Student: A tryptophan juts from a helix in the middle of this site on the Pseudomonas DNA translocase FtsK.

The target is: MDTNKIREQFEAAFVEEMCRRGGEGFRPSVLYSLSQMRPDGDYQHIIESLAWWAWQASSESVHIDDIKPEVAELMQRIKDQEREQLFRAEGFVRGSGRASISALQRHFKIGYGAACRLMERLELSGVVAAPDADGRRRVLPMVAP

The starting minibinder, of 70 residues, is: DEEDEEEEFSFEKLMKELLIILIRNPKALEPVKSLVRQLGGSNSYNAMQMLAILDIIAKHVAKKEEEEEQ

Predicted complex (target, then binder):
């Protein structure tokens, strides 16, 4: 197994996908980022390091036709966490009557960006209205699922 | 809270767990992407990059499977 060949394949695929998502103008930046190696030979950016690790693992992995029970349980746990966070946010917003970014930040102890994204999820799920001219959002009535 | 990074440990370690799931079960791609998107409330930049990684790895795994036919 030739690690340099595998790495070249990985980097080509990484660049292609990043450019597909960000446009061809992104290519020089992605190439530059990949060239920024740590002294131990790993990438500077954690996302690139994770991708490279997974690429290598998938090159050596045993392919599995069925999902192992422990994997299925992990996937379910993650899905349950996602539903729980949104459910708790819905309950908080409906119970408090407050649909503001700062309220979400304080209640869930999350950063501004995470709170903004959580608010968008609440809007998409029909819990809060889009912001008005003042940036305020109303809590919407529950719609039977 | 001391060790808030332990609470957060979890973004990198969670991403590795999700990548392991995908590598072992490529048909889990869409459920995993949905979970990353929904969990990305912690950092939308990292979520977008993680979604890209999931596509990269899923394509790699699928391509290896096709090459076994040749």
């Amino acid at each position: 197994m030739d690690t340099n060949k595998i790495r070249e394949q990985f980097e080509a695929a990484f660049v292609e996908e990043m450019c597909r998502r960000g446009g061809e103008g992104f290519r020089p930046s992605v190439l530059y980022s990949l060239s920024q190696m740590r002294p131990d030979g790993d990438y500077q950016h954690i996302i690139e390091s994770l991708a490279w690790w997974a690429w290598q693992a998938s090159s050596e992995s045993v392919h599995i036709d069925d999902i192992k029970p422990e994997v299925a349980e992990l996937m379910q746990r993650i899905k349950d966490q996602e539903r729980e966070q949104l459910f708790r946010a819905e309950g908080f917003v409906r119970g408090s009557g407050r649909a503001s970014i700062s309220a979400l930040q304080r209640h869930f102890k999350i950063g501004y960006g995470a709170a903004c994204r959580l608010m968008e999820r609440l809007e998409l799920s029909g819990v809060v209205a889009a912001p008005d001219a003042d940036g305020r959002r109303r809590v919407l009535p529950m719609v039977a699922p | 809270d001391e060790e808030d990074e332990e609470e957060e440990f979890s973004f990198e370690k969670l991403m590795k767990e999700l990548l392991i799931i995908l590598i072992r079960n490529p048909k889990a791609l869409e459920p995993v992407k949905s979970l990353v998107r929904q969990l990305g409330g912690s950092n939308s930049y990292n979520a977008m990059q993680m979604l890209a990684i999931l596509d990269i790895i899923a394509k790699h795994v699928a391509k290896k499977e096709e090459e076994e036919e040749q």

How do they meet?

Tutor: That tryptophan, target W53, lies against binder helix 1, while helix 2 meets target I78 and helix 3 covers target I47 and W55. Every structure and binding verdict here comes from computation, not experiment. Each variant mutates the baseline, the best binder so far, and is compared with it.

Student: L51E with K64Y: good idea or bad idea for binding?

Tutor: Neither, really. Predicted binding holds steady, so the baseline stays. In helix 3, L51 only grazes target R21, whereas glutamate makes a salt bridge and a backbone hydrogen bond with it. Y64 rests on target S58 and S59, keeping lysine's hydrogen bond to the S59 backbone but losing the one to S58. Gains and losses may cancel.

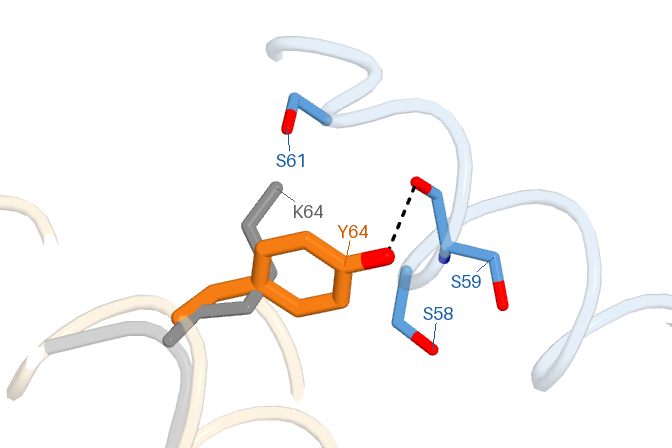
K64Y near target S58, S59 and S61, with the old side chain gray, the new one orange and target residues blue. Only one of the repeated predictions is pictured each time, with dashes for its possible hydrogen bonds; the discussion ignores those that don't recur across predictions.

Student: Would dropping L19R with L35M from the panel mean missing a better binder?

Tutor: No, drop it; predicted binding declines sharply. Binder L19, in helix 1, sits on target L50, W53 and A54, and binder L35 touches target I78. The variant has no reliable pose, plausibly because arginine brings a charge onto a nonpolar patch.

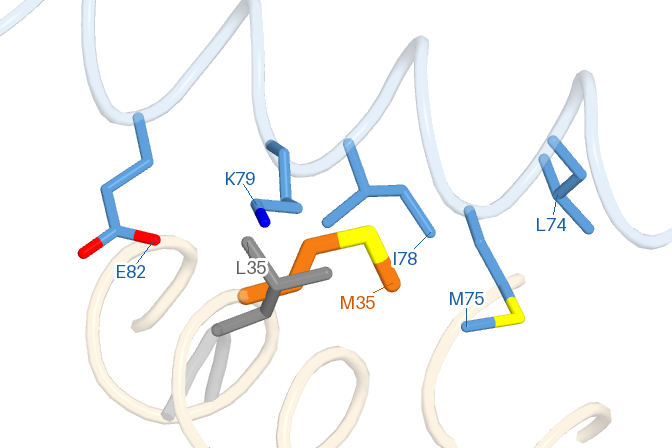
L35M overlaid on the baseline pose, near target M75, I78 and E82.

Student: In the model, does I21R with G40P tighten or loosen the complex?

Tutor: It loosens the modelled complex. Binder I21 leans on target M75, while binder G40 has no stable partner. The new contacts are uncertain, but arginine may suit methionine poorly, and proline could distort helix 2.

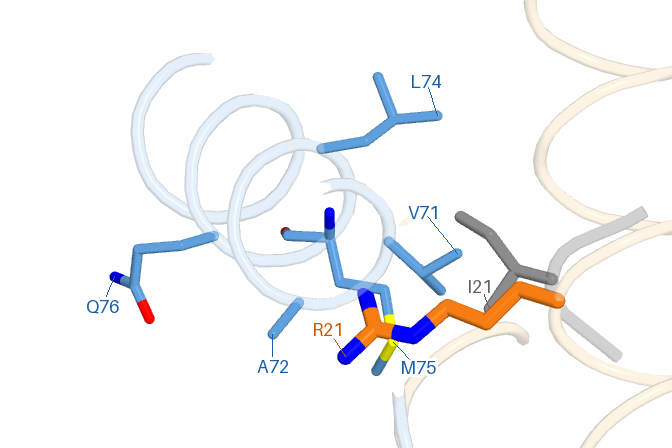
I21R overlaid on the baseline pose, near target V71, L74 and M75.

Student: I wonder whether L19D with Q38N makes a weaker binder.

Tutor: Yes, a weaker one is predicted, with no dependable placement. Binder Q38, in helix 2, only brushes target E82, so I suspect the aspartate, which replaces leucine's cover of target L50, W53 and A54 with a short, charged group.

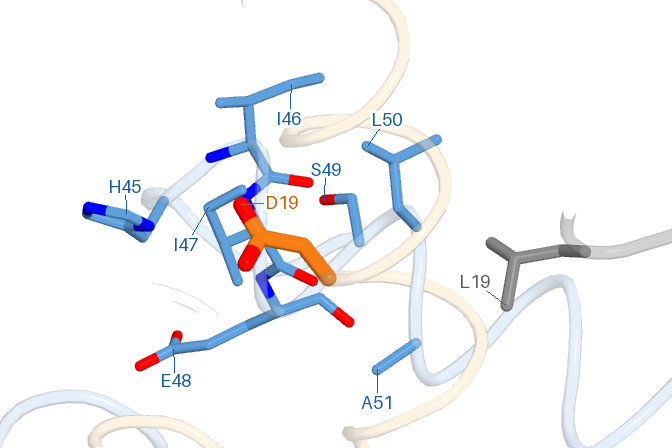
L19D overlaid on the baseline pose, near target I47, L50 and A51.

Student: Choose one label for L14Q with A52K: beneficial, detrimental or neutral.

Tutor: Detrimental, by prediction. Binder L14, in helix 1, has no steady contact, while A52, in helix 3, nestles against target M18 and R21. Lysine might be repelled by that arginine, though no trustworthy pose shows it.

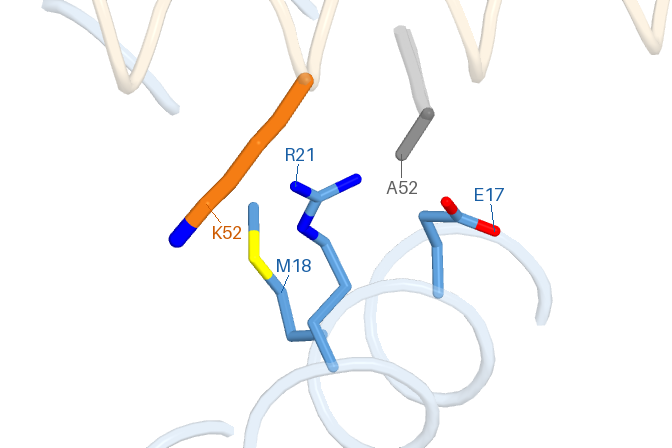
A52K beside target E17, M18 and R21.

Student: Tell me what G41K with K59R does to affinity.

Tutor: It leaves predicted affinity about the same, and neither is kept. Binder loop position 41 has no lasting contact either way. In helix 3, R59 loses lysine's salt bridge to target E17 and remains near the like charge of target R20, suggesting that bridge is dispensable.

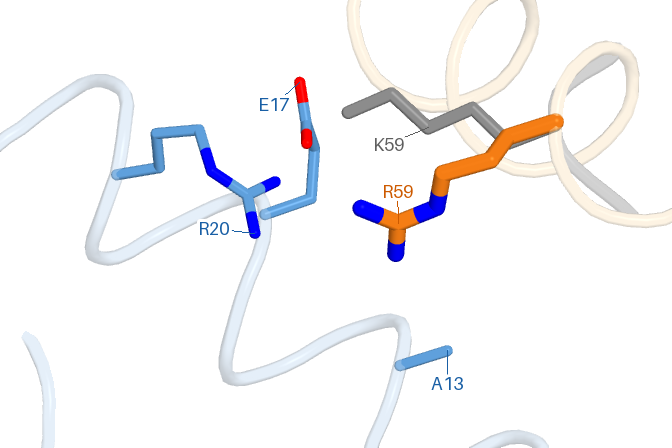
K59R beside target A13, E17 and R20.

Student: Is I21R with V61Q a good idea or a bad one?

Tutor: A bad idea; predicted binding drops and the pose is unresolved. Binder V61, in helix 3, hardly reaches target S58. Both variants with I21R lose ground, which hints that charge beside target M75 is unwelcome, though neither isolates it.

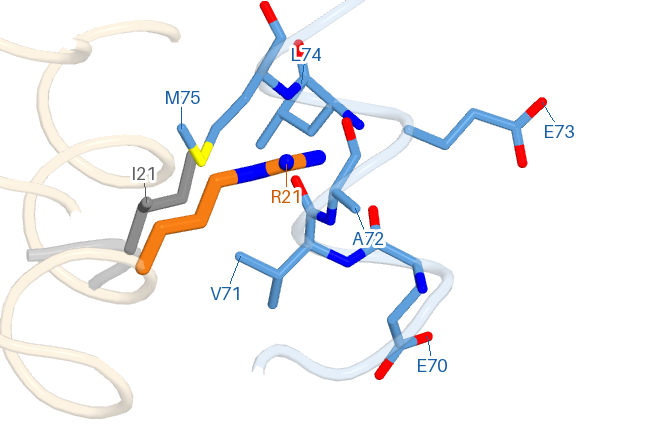
I21R overlaid on the baseline pose, near target E70, V71 and M75.

Student: If I skip I20N with I23H, do I miss a better binder?

Tutor: No, binding is expected to decline. In helix 1, I20 contacts target W53, and I23 covers target A54, A57 and S58. No clear pose emerges, perhaps because polar replacements fit this largely nonpolar surface poorly.

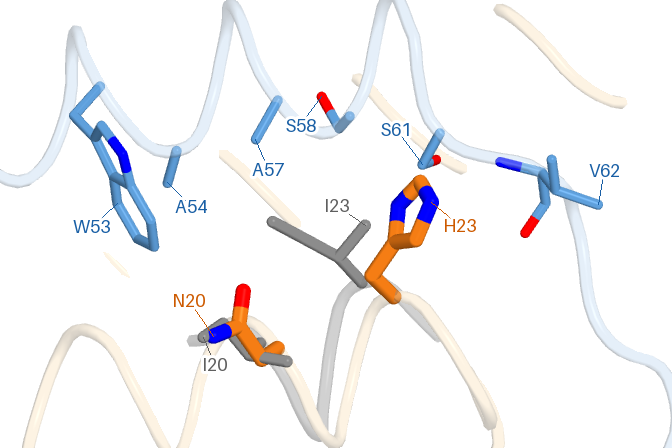
I20N and I23H overlaid on the baseline pose, near target W53, A54, A57 and S58.

Student: Does N25Y with Q38K tighten or loosen the complex?

Tutor: It loosens the predicted complex, leaving its geometry uncertain. Binder N25 lies in a loop without a steady partner, and binder Q38 just skims target E82, so the contacts don't explain this loss.

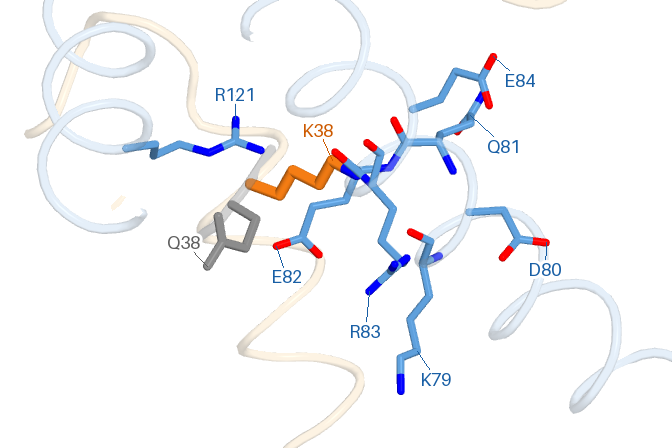
Q38K overlaid on the baseline pose, near target K79, Q81 and E82.

Student: Might A52H with I56V make this a weaker binder?

Tutor: Yes, weaker in the model, with no settled pose. Binder I56, in helix 3, fits against target F14, E17 and W55, and valine offers one carbon less. Histidine might also sit awkwardly where alanine meets target M18 and R21.

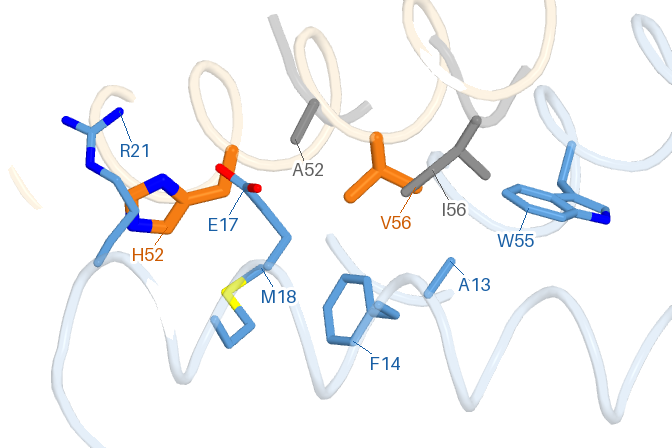
A52H and I56V beside target F14, E17, M18, R21 and W55.

Student: Is P31E with L39I beneficial, detrimental or neutral?

Tutor: Detrimental, the prediction says. In helix 2, P31 lightly touches target M75, and L39 grazes target I78. With such faint contacts and no credible new pose, the cause is unclear.

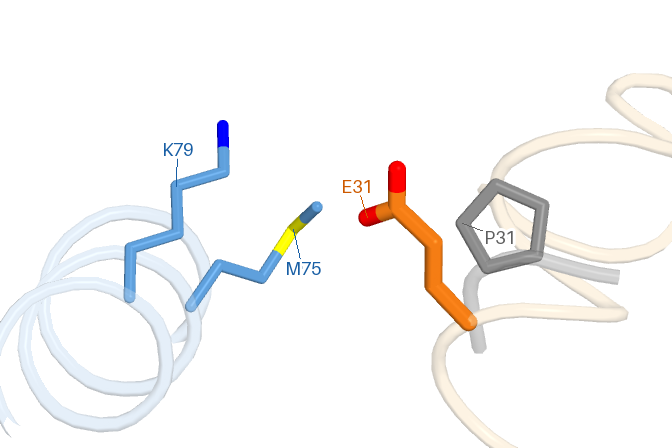
P31E beside target M75 and K79.

Student: What does S34R with I57W do to affinity?

Tutor: It lowers computed affinity, and the binder cannot be placed reliably. S34, in helix 2, scarcely meets target E82, but I57, in helix 3, presses against target A54 and W55. Tryptophan may be too bulky there.

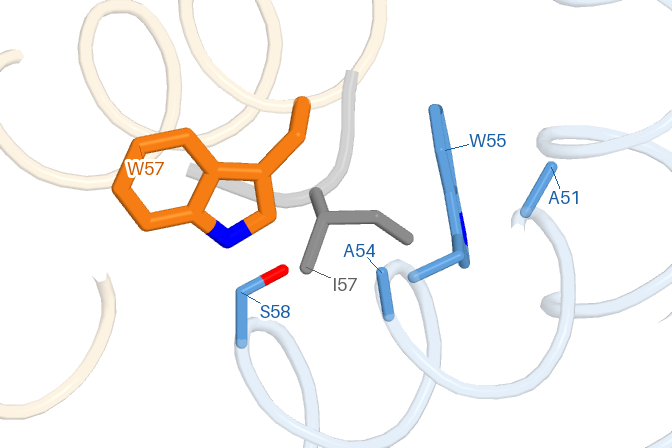
I57W beside target A51, A54, W55 and S58.

Student: I56N with V61H: good idea or bad?

Tutor: Bad; modelled binding drops, without a convincing pose. Binder V61 has only a glancing contact with target S58, so the likelier cause is a polar amide replacing isoleucine against the rings of target F14 and W55.

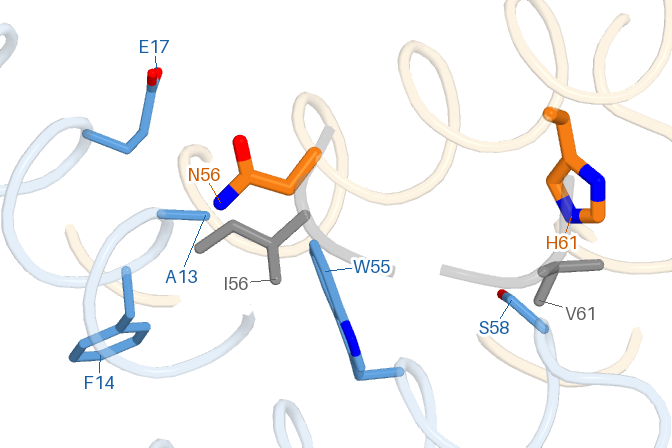
I56N and V61H beside target F14, E17, W55 and S58.

Student: Would leaving out I21T with A52L cost me a better binder?

Tutor: No, it is predicted to bind about the same, so the baseline stands. Binder T21 keeps target M75 and adds I67; binder L52 keeps target M18 and R21 and adds E17. Position 52 apparently has room, so size alone is unlikely to explain the lysine and histidine variants.

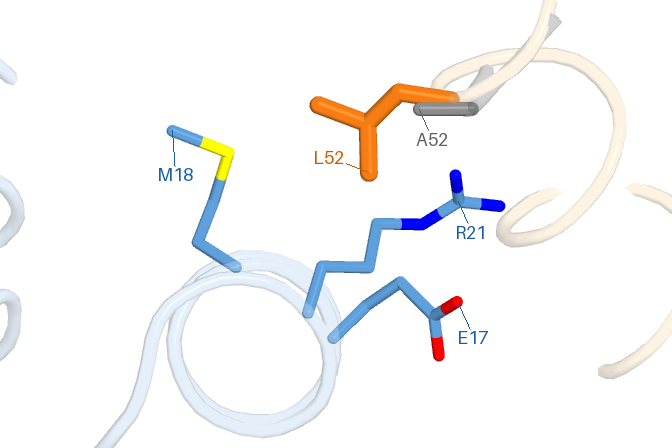
A52L beside target E17, M18 and R21.

Student: Does K16R with L19A tighten or loosen things?

Tutor: It loosens the computed complex, and the new contacts are unknown. Binder K16 and L19 both lie across target L50 and W53. Arginine preserves the charge, whereas alanine removes most of leucine's nonpolar surface, making that the more plausible cause.

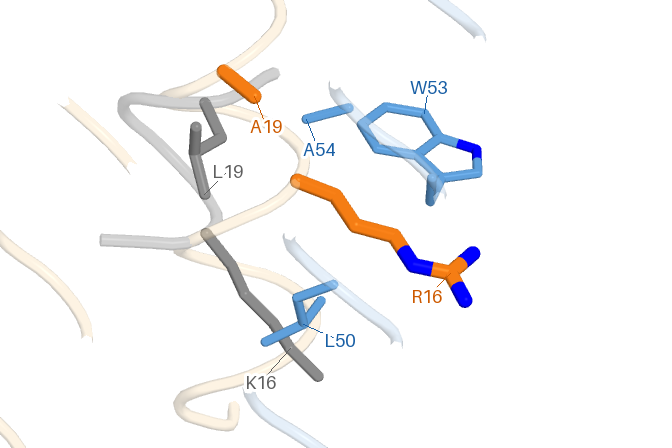
K16R and L19A beside target L50, W53 and A54.

Student: Can you tell me whether E12N with A28E weakens the binder?

Tutor: Not weaker; far stronger by prediction, in fact, and both mutations enter the baseline. In helix 1, E12 touches target I46 and L50, while asparagine keeps only I46. In helix 2, A28 has no steady partner, but glutamate forms a salt bridge with target K79. Binder R24 also gains a hydrogen bond to the target D65 backbone, and binder Q38 one to target Q81, while binder K64 loses its bond to target S58. The new charge pair is an appealing explanation, but the two mutations cannot be separated.

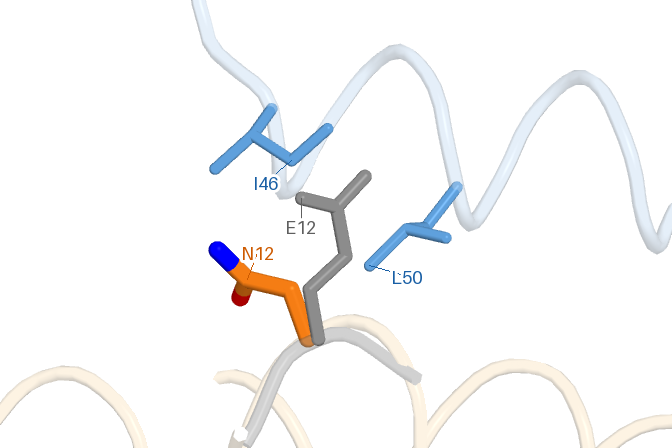
E12N beside target I46 and L50.

Student: Which label fits M15F with Q49R: beneficial, detrimental or neutral?

Tutor: Beneficial in the model, so both join the baseline. In helix 1, phenylalanine rests on target L50 as methionine does, with a broader, stiffer face. In helix 3, R49 keeps glutamine's contact with target I47, adds M18 and forms a salt bridge with E48. Arginine's long stem and charged tip seem suited to that mixed surface, though either mutation could be responsible. Elsewhere, target W53 trades binder L19 for I23, and binder Q38 loses its hydrogen bond.

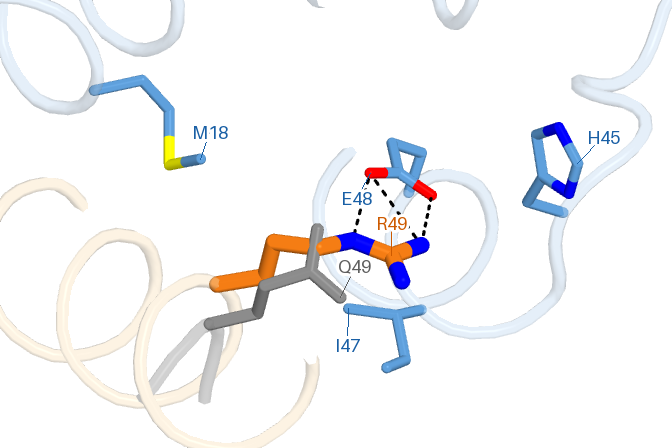
Q49R beside target M18, H45, I47 and E48.

Student: Tell me what Q38E with M50I does to affinity.

Tutor: It leaves expected affinity essentially unchanged, and the baseline stays. Either side chain at binder position 38 merely skims target I78 and Q81. In helix 3, isoleucine takes over methionine's contact with target I47, apparently an even nonpolar exchange, although binder N46 loses touch with that residue.

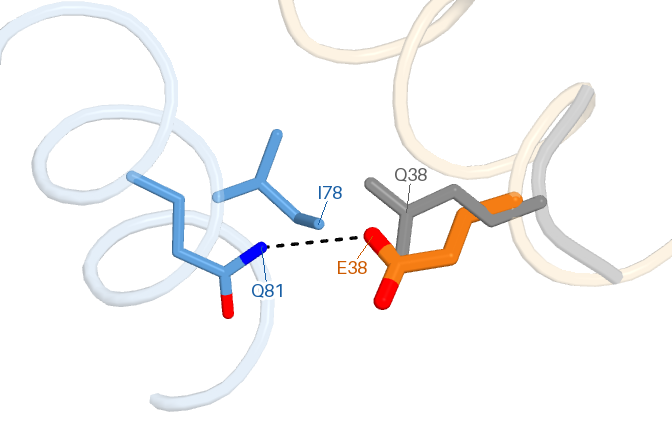
Q38E beside target I78 and Q81.

Student: And L19E with I23T: good idea or bad?

Tutor: A bad idea; predicted binding falls steeply, with no believable pose. In the baseline, binder L19 covers target L50 and A54, and binder I23 meets target W53, A54, S58 and I64. A charge and a smaller, polar side chain probably break up that hydrophobic stretch.

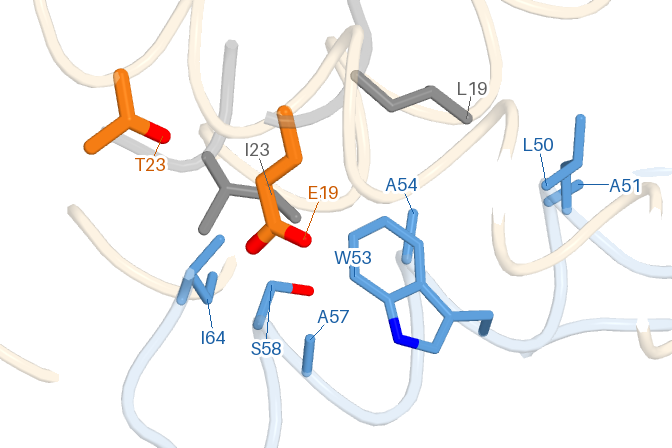
L19E and I23T overlaid on the baseline pose, near target L50, W53, A54, S58 and I64.

Student: Which design comes out best overall?

Tutor: The one carrying E12N, M15F, A28E and Q49R, predicted to bind far better than the start.

Its sequence is: DEEDEEEEFSFNKLFKELLIILIRNPKELEPVKSLVRQLGGSNSYNAMRMLAILDIIAKHVAKKEEEEEQ

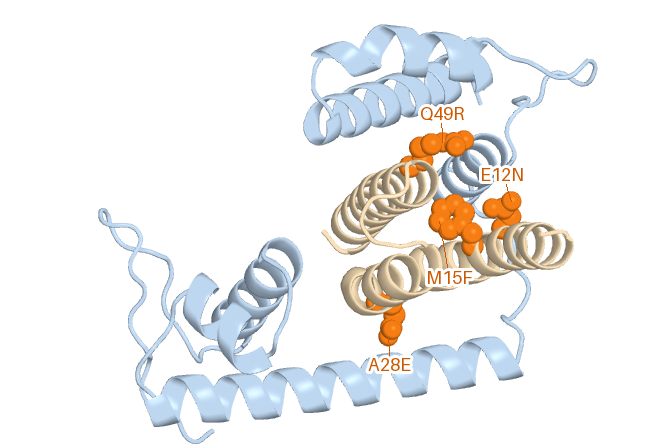
The final complex, with the target pale blue, the binder pale orange and the side chains that differ from the start as orange spheres.

Student: So what does this target want from a binder?

Tutor: The predictions favor a nonpolar core. Binder L19, I20 and I23 cover the patch around target L50, W53 and A54, while binder I53, I56 and I57 cover target F14, I47 and W55. Leucine and isoleucine seem to suit these places, and position 15 accommodates phenylalanine.

Around that core they favor complementary charges: binder E28 with target K79 and binder R49 with target E48, alongside the bridges from binder R24 to target D66 and binder D55 to target R21. Yet an added salt bridge is no guarantee, as the L51E variant shows.

Because the mutations come in pairs, the warnings are inferences. The predictions disfavor charging or shrinking binder L19, polar residues at 20 and 23, a smaller or polar residue at 56, and tryptophan at 57. They tolerate threonine at 21 and leucine at 52, but argue against arginine at 21 and lysine or histidine at 52.